The target was a transglutaminase domain-containing protein from Alteromonadaceae.

Target sequence: MPSQSSLAETPFFNFSHPSIQILLAKLDAETQLGKVLQAYKLIRDGISYNPYTFSEGEEALKASYASSHDSAYCIPKSALMVAVCRALGIPAKMGFADVKNHLSSPKLLAWLKTDLFVMHGYAQLYIDDKWVKCTPVFNKALCDKMGIKPLEFDGTQDSIFHPFTADGQAHMQYVTDHGTFDEMPVEMIFEASRKTYPHIDLLDKSILKQHQGGLEADLS

Starting minibinder sequence: MTEEDYKKLQEAYKFYWELMDKYDEYYYNAKKSGASKEIIKYYFDQFAKYHYIAKFIRRLMREYELSQ

Predicted complex (target, then binder):
């Protein structure tokens, strides 16, 4: 049985925030699983993926960042899924992995100077007596521009292998799984980023200003 | 939409974002202090109004950004 800490409201899984309460109010399915699947779709597709929002620092790690803004990246979008599920009474944890074959653009790769994406965020949910992973991260509009299918989730098995190509022959590769956490591991995230991307001032907001349209605009 | 229109939308977005933030703070403080349900609901409704306005403005801004 999951611990009570995987149901707790925390500063980063802050489901009392009114923008999250607005999202929760939209969940009208007849079953708890139905509400989870509604939340997955609303988060995946209702919040545009913009990796340059990483430059907004610790605030951009909060679930309420994703629910308040029109765009966010994998960590706050997954945190929002965790927060919503906890508010529904579903044990949930934040997960992290280093990945390759991540959805990207030439501009994003030039900024990072590597194809290794450290601390990619996912949500882990306790459904029907087992833990399943999901990544409500890459929105349909972005996937359409890349000619790939959005990642589906039905609550019965892990859904973390986002297709990298239209035919699904290549998908996101999990290089290192750092496991799951009951609270956001803020210092671990920033330490990993500084180590992997030492040329980037991670709090320099000018990169977001130059890339306000995010990955979708990069691909236009 | 013109670049001048986009700048006006940026200013409007900042204005409504700040209002949204203000009513988030009022809502939080009202709940913490045990204010009446009517006061808490009023702050929530004000937050929700400015939240929707800010998101609408941001979507208009995004349309311009994607056309660049």
């Amino acid at each position: 049985m999951p611990s009570q800490s995987s149901l707790a409201e925390t500063p980063f899984f802050n489901f009392s925030h009114p923008s999250i309460q607005i999202l929760l109010a939209k969940l009208d399915a007849e079953t708890q699983l139905g509400k989870v699947l509604q939340a997955y779709k609303l988060i995946r597709d209702g919040i545009s993926y913009n990796p340059y929002t990483f430059s907004e620092g610790e605030e951009a790690l909060k679930a309420s960042y994703a629910s308040s803004h029109d765009s966010a990246y994998c960590i706050p979008k997954s945190a929002l899924m965790v927060a919503v599920c906890r508010a529904l009474g579903i044990p949930a944890k934040m997960g992290f992995a280093d990945v390759k074959n991540h959805l990207s653009s030439p501009k994003l790769l030039a900024w990072l100077k590597t194809d290794l994406f450290v601390m990619h965020g996912y949500a882990q949910l306790y459904i029907d007596d087992k833990w399943v992973k999901c990544t409500p991260v890459f929105n349909k509009a972005l996937c359409d521009k890349m000619g790939i299918k959005p990642l589906e989730f039905d609550g019965t098995q892990d859904s973390i292998f986002h297709p990298f190509t239209a035919d699904g022959q290549a998908h996101m590769q999990y290089v290192t799984d750092h496991g799951t956490f009951d609270e956001m591991p803020v210092e671990m995230i920033f330490e990993a980023s500084r180590k992997t991307y030492p040329h980037i001032d991670l709090l320099d907001k000018s990169i977001l200003k130059q890339h306000q349209g995010g990955l979708e605009a990069d691909l236009s | 939409m013109t670049e001048e229109d986009y700048k006006k939308l940026q200013e409007a977005y900042k204005f409504y974002w700040e209002l949204m933030d203000k009513y988030d703070e009022y809502y939080y403080n009202a709940k913490k202090s045990g204010a009446s349900k009517e006061i808490i609901k009023y702050y929530f409704d004000q937050f929700a109004k400015y939240h929707y306005i800010a998101k609408f403005i941001r979507r208009l801004m995004r349309e311009y950004e994607l056309s660049q």

All structures and effects on binding described here were computed rather than measured, and they may be mistaken.

The first mutant carried K8A, at a lysine in the binder's first helix that had no lasting contact with the target. Predicted affinity fell sharply, and the starting design remained the running best. The mutant could not be placed reliably on the target, a result that the contacts did not explain.

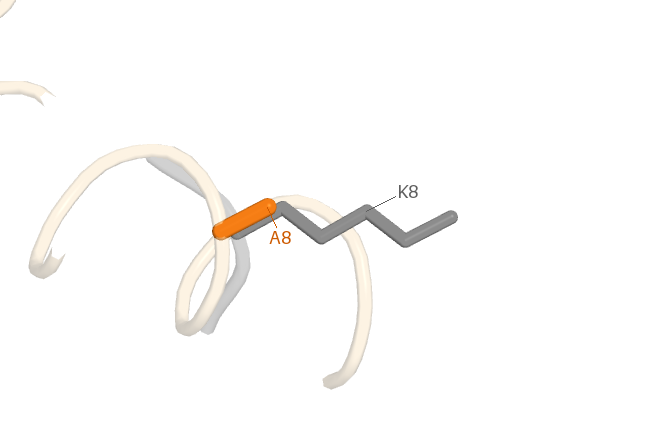
The K8A swap, with the old side chain in gray and the new in orange; target residues, blue in other close-ups, are too distant to appear. Only one of the repeated predictions is pictured each time, with dashes for its possible hydrogen bonds; some don't hold up in repeat predictions, and the text doesn't count them.

H51N replaced a histidine in the binder's second helix that rested against the target's Ile22. This swap was predicted to be very harmful. No dependable binding mode emerged, perhaps because the smaller, polar asparagine could not cover the isoleucine as the ring had.

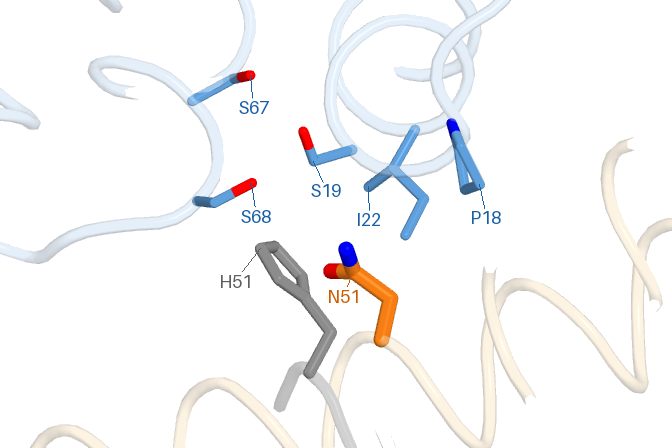
H51N with target residues Pro18, Ser19, Ile22, Ser67 and Ser68.

Trp17, in the binder's first helix, lay against the target's Ser68 and His69, and W17I exchanged it for isoleucine. The change was expected to reduce affinity greatly. The mutant's position on the target was uncertain, but a branched aliphatic side chain was plausibly a poor substitute for a flat ring beside the histidine.

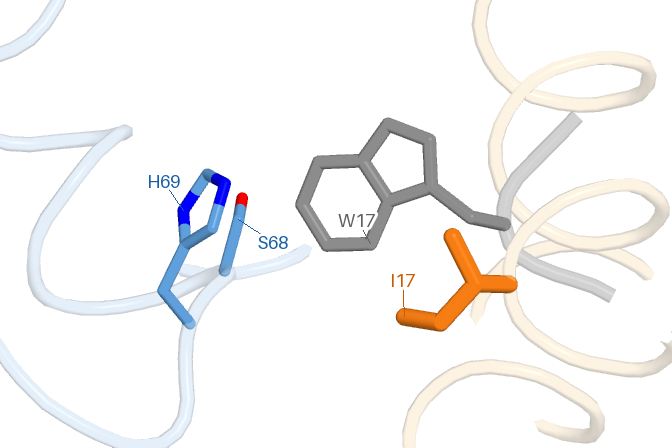
W17I beside the target's Ser68 and His69.

E65D shortened a glutamate near the end of the binder's second helix, where it touched the target's Gln212. Although the charge was preserved, predicted affinity fell steeply. No trustworthy complex was obtained, so it could only be inferred that the glutamate's extra reach, or its greater preference for a helix, mattered.

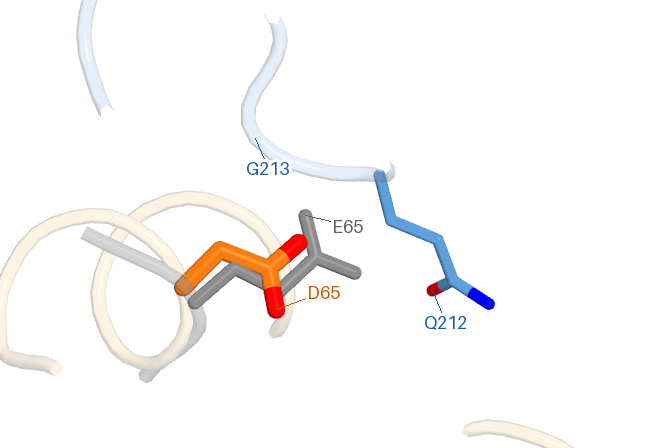
E65D, laid onto the earlier design's pose, with the target's Gln212 and Gly213.

D24G removed the side chain of Asp24 in the binder's first helix, which hydrogen-bonded to the target's His17 and leaned on both that residue and Pro18. Predicted affinity rose sharply, and this mutant became the running best. The glycine only grazed Pro18, while the binder's Trp17 gained a hydrogen bond to the backbone of the target's Ser68. Partly burying the carboxylate may have cost more than its hydrogen bond returned, or its removal may have let the helix settle more comfortably.

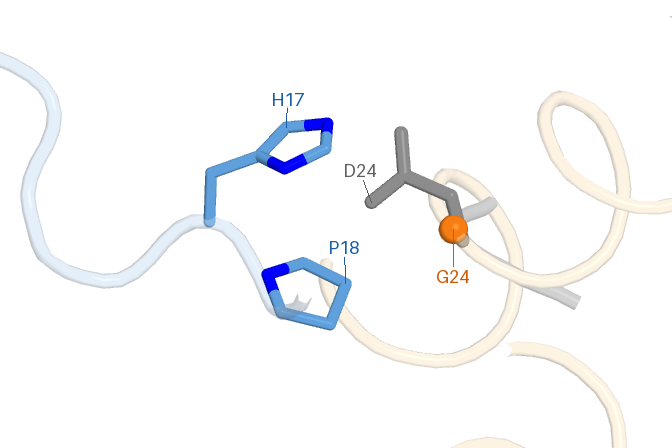
D24G next to His17 and Pro18 of the target.

With D24G carried forward, R62L replaced an arginine in the binder's second helix that had three polar partners on the target. It formed hydrogen bonds to Ser48 and the Gly213 backbone, and a salt bridge with Glu216. The swap was predicted to be severely harmful. Leucine can make none of these bonds, which probably explained why the mutant found no convincing fit.

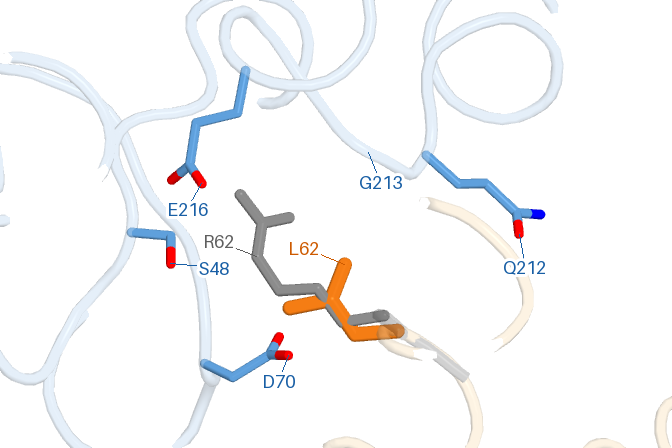
R62L among target residues Ser48, Asp70, Gln212, Gly213 and Glu216.

Phe47, in the binder's second helix, spread across the target's His17, Pro18, Ser19 and Ile22, and F47S put a serine there. A large fall in predicted affinity followed. The complex could no longer be modelled with confidence, presumably because a small hydroxyl side chain left the nonpolar proline and isoleucine uncovered.

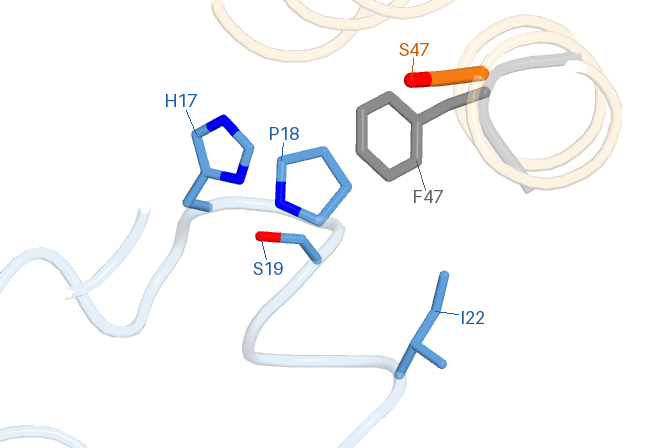
F47S, superimposed on the earlier design's pose, with the target's His17, Pro18, Ser19 and Ile22.

L66S changed a leucine near the binder's C-terminus that sat against the target's Glu216 and Ala217. It was expected to reduce affinity strongly. The serine merely brushed the target's Lys145 and Ser220, and the binder's Arg62 lost its bonds to Gly213 and Glu216. The leucine seemed to anchor this end of the helix, holding the arginine near its partners.

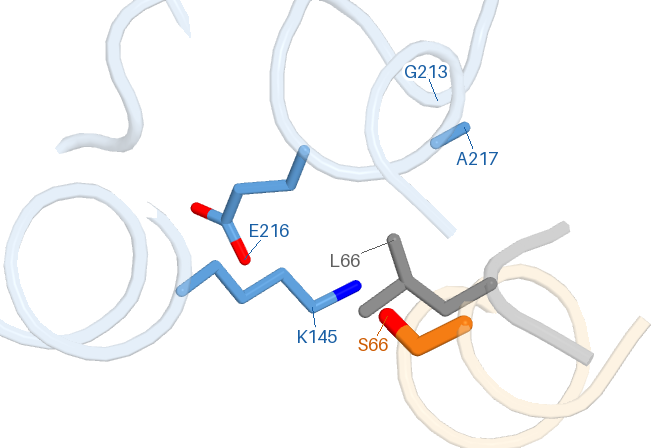
L66S with Lys145, Gly213, Glu216 and Ala217 of the target.

W17F returned to the binder's Trp17, which in the running best touched the target's His69 and hydrogen-bonded to the Ser68 backbone. This swap was predicted to be helpful, and it joined D24G in the running best. Phe17 lay against both target residues, and the binder's His51 gained a contact with Ser68. Taken with the isoleucine mutant, this suggested that the site valued an aromatic face and could do without the indole's hydrogen bond.

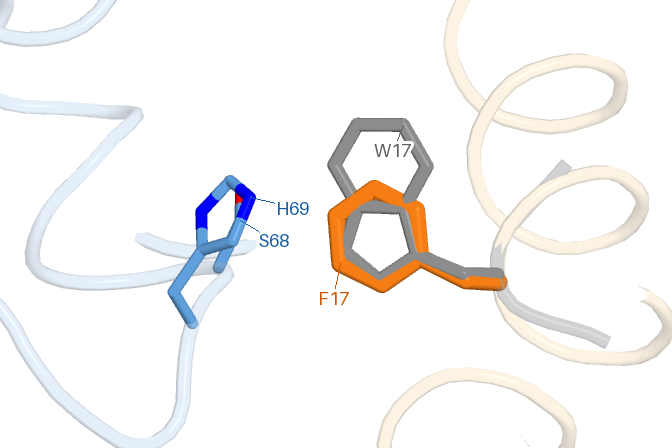
W17F alongside target residues Ser68 and His69.

F17L then put leucine in place of that phenylalanine, opposite the target's Ser68 and His69. Predicted affinity fell, so Phe17 stayed. Leucine hardly reached either residue, and the backbone of the binder's Leu66 lost a hydrogen bond to the target's Ser220. Hydrophobicity alone again appeared to be less useful here than a flat ring.

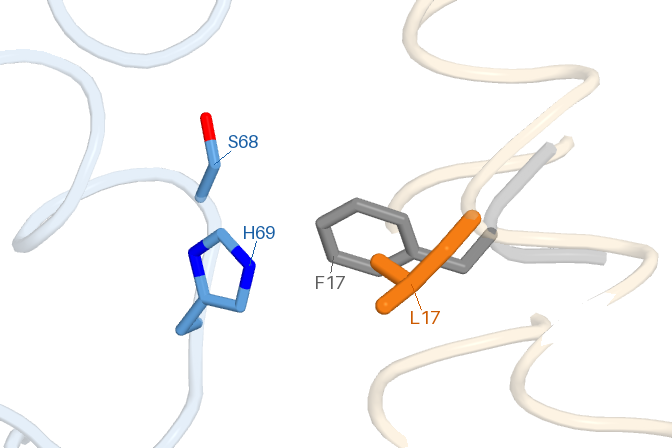
F17L with the target's Ser68 and His69.

Ala48, in the binder's second helix, made only glancing contact with the target's Ile22, and A48M lengthened it to methionine. The swap was predicted to be highly harmful. Methionine did press against Ile22, but the binder's Phe44 lost its contact there, and the binder's His51 parted from the target's Ser68. The longer side chain probably crowded out its neighbors.

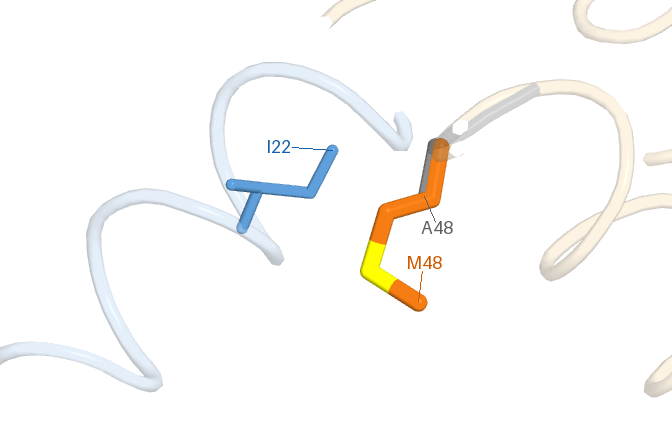
A48M beside Ile22 of the target.

Y27F removed the hydroxyl from Tyr27, a residue of the binder's first helix that rested on the target's Pro18. This was expected to reduce affinity. Phenylalanine kept the proline contact, so the contacts offered no explanation for the preference for tyrosine.

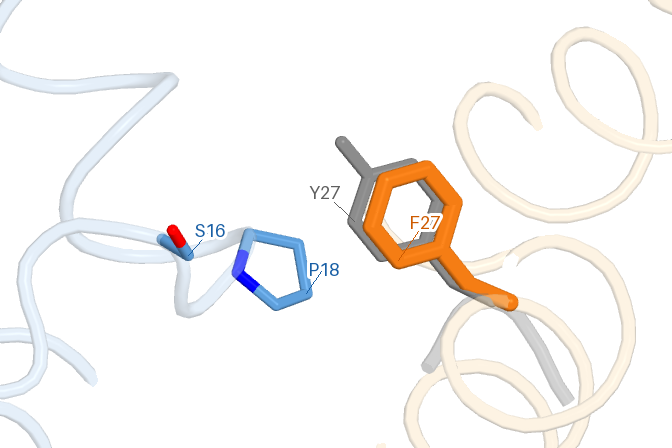
Y27F near the target's Ser16 and Pro18.

In the binder's second helix, F44Q replaced a phenylalanine that covered the target's Pro18, Gln21 and Ile22. Predicted affinity fell by a wide margin. Glutamine kept only a faint contact with Gln21. The binder's His51 traded its contact with the target's Ser68 for a hydrogen bond to the Ser67 backbone, and the binder's Leu66 lost its bond to Ser220. The likeliest cause was the loss of nonpolar cover over Pro18 and Ile22.

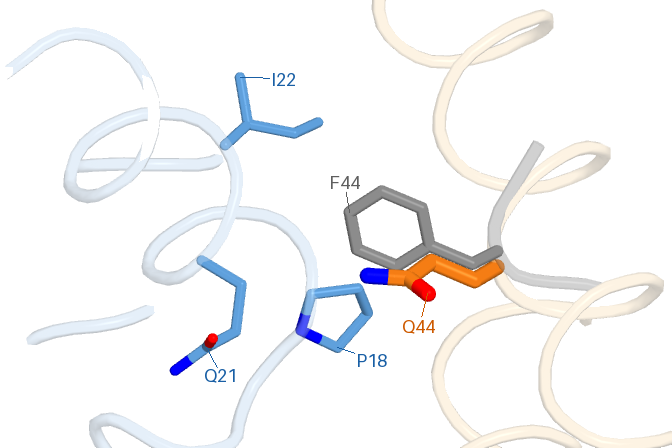
F44Q with target residues Pro18, Gln21 and Ile22.

K55L altered a lysine in the binder's second helix that, in the running best, hydrogen-bonded to the backbone of the target's His69. The swap was expected to enhance affinity, and the mutant became the running best. Leu55 nestled against the target's His69 and Asp70, and the binder's His51 shifted from Ser68 to a hydrogen bond with the Ser67 backbone. The binder's Arg62 and Leu66 lost their hydrogen bonds to the target's Ser48 and Ser220, respectively. Close packing, without the cost of stripping water from a lysine, may have outweighed those losses.

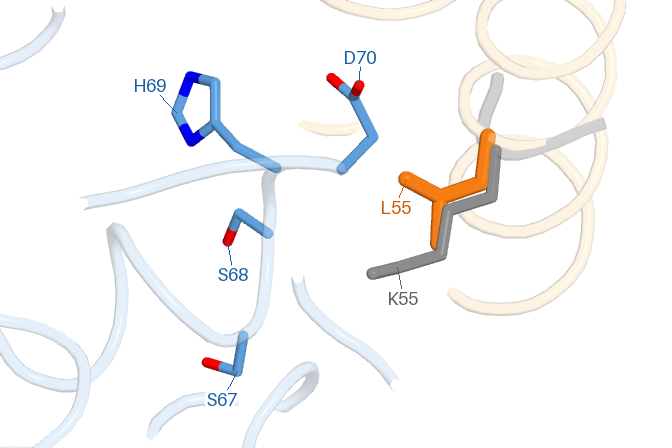
K55L facing the target's Ser67, Ser68, His69 and Asp70.

E63K reversed the charge of Glu63, a residue of the binder's second helix with no persistent partner on the target. It was predicted to be harmless but of no benefit, and the running best was unchanged. The lysine also made no regular contact, as might be expected of a side chain facing solvent.

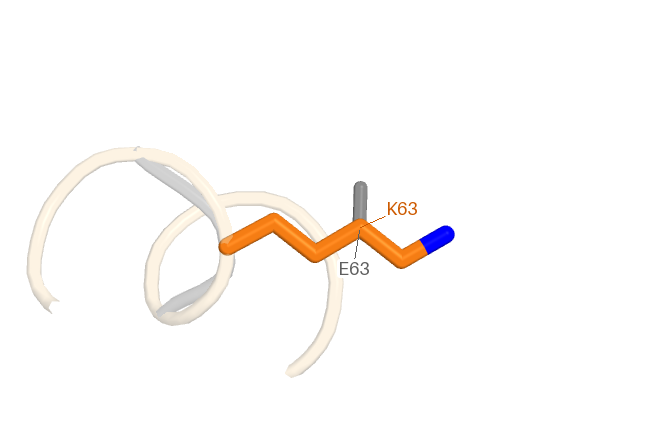
E63K, with no target residue near enough to be drawn.

The best design overall combined W17F, D24G and K55L. Its predicted affinity was far above that of the starting design, and its interface was modelled with confidence.

Final sequence: MTEEDYKKLQEAYKFYFELMDKYGEYYYNAKKSGASKEIIKYYFDQFAKYHYIALFIRRLMREYELSQ

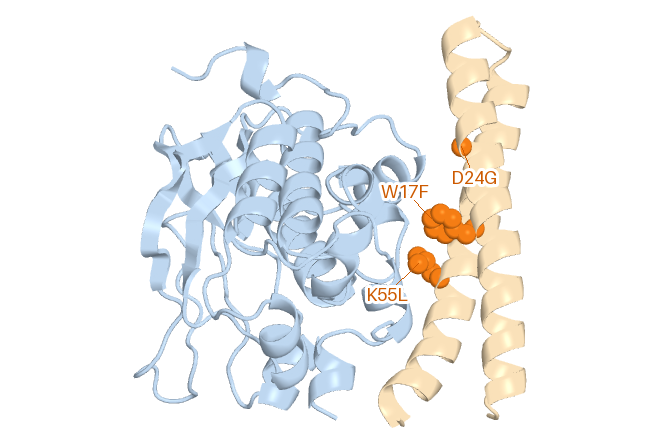
The whole final complex, with the target in pale blue, the binder in pale orange and the side chains that differ from the start as orange spheres.

The predictions favored a binder that covered the target's Pro18 and Ile22 with rings, supplied by Tyr27, Phe44, Phe47 and His51. Smaller polar residues at binder positions 44, 47 and 51 were strongly disfavored, and position 27 preferred tyrosine to phenylalanine. Beside these rings, small residues fared better: glycine rather than aspartate at 24, and alanine rather than methionine at 48.

Along the target's stretch from Ser68 to Asp70, the predictions favored phenylalanine at binder position 17, where aliphatic residues were best avoided, and leucine over lysine at 55. The binder's Arg58 formed a salt bridge with Asp70 but was never varied. Against the target's segment from Gln212 to Ala217, they favored Arg62 to pair with Glu216, the full length of Glu65 and the nonpolar bulk of Leu66. Away from the interface, binder position 63 accepted either charge, whereas Lys8 was better kept than changed to alanine. Overall, fit appeared to matter more to predicted affinity than hydrogen bonding alone, since each retained swap replaced a residue that had hydrogen-bonded to the target.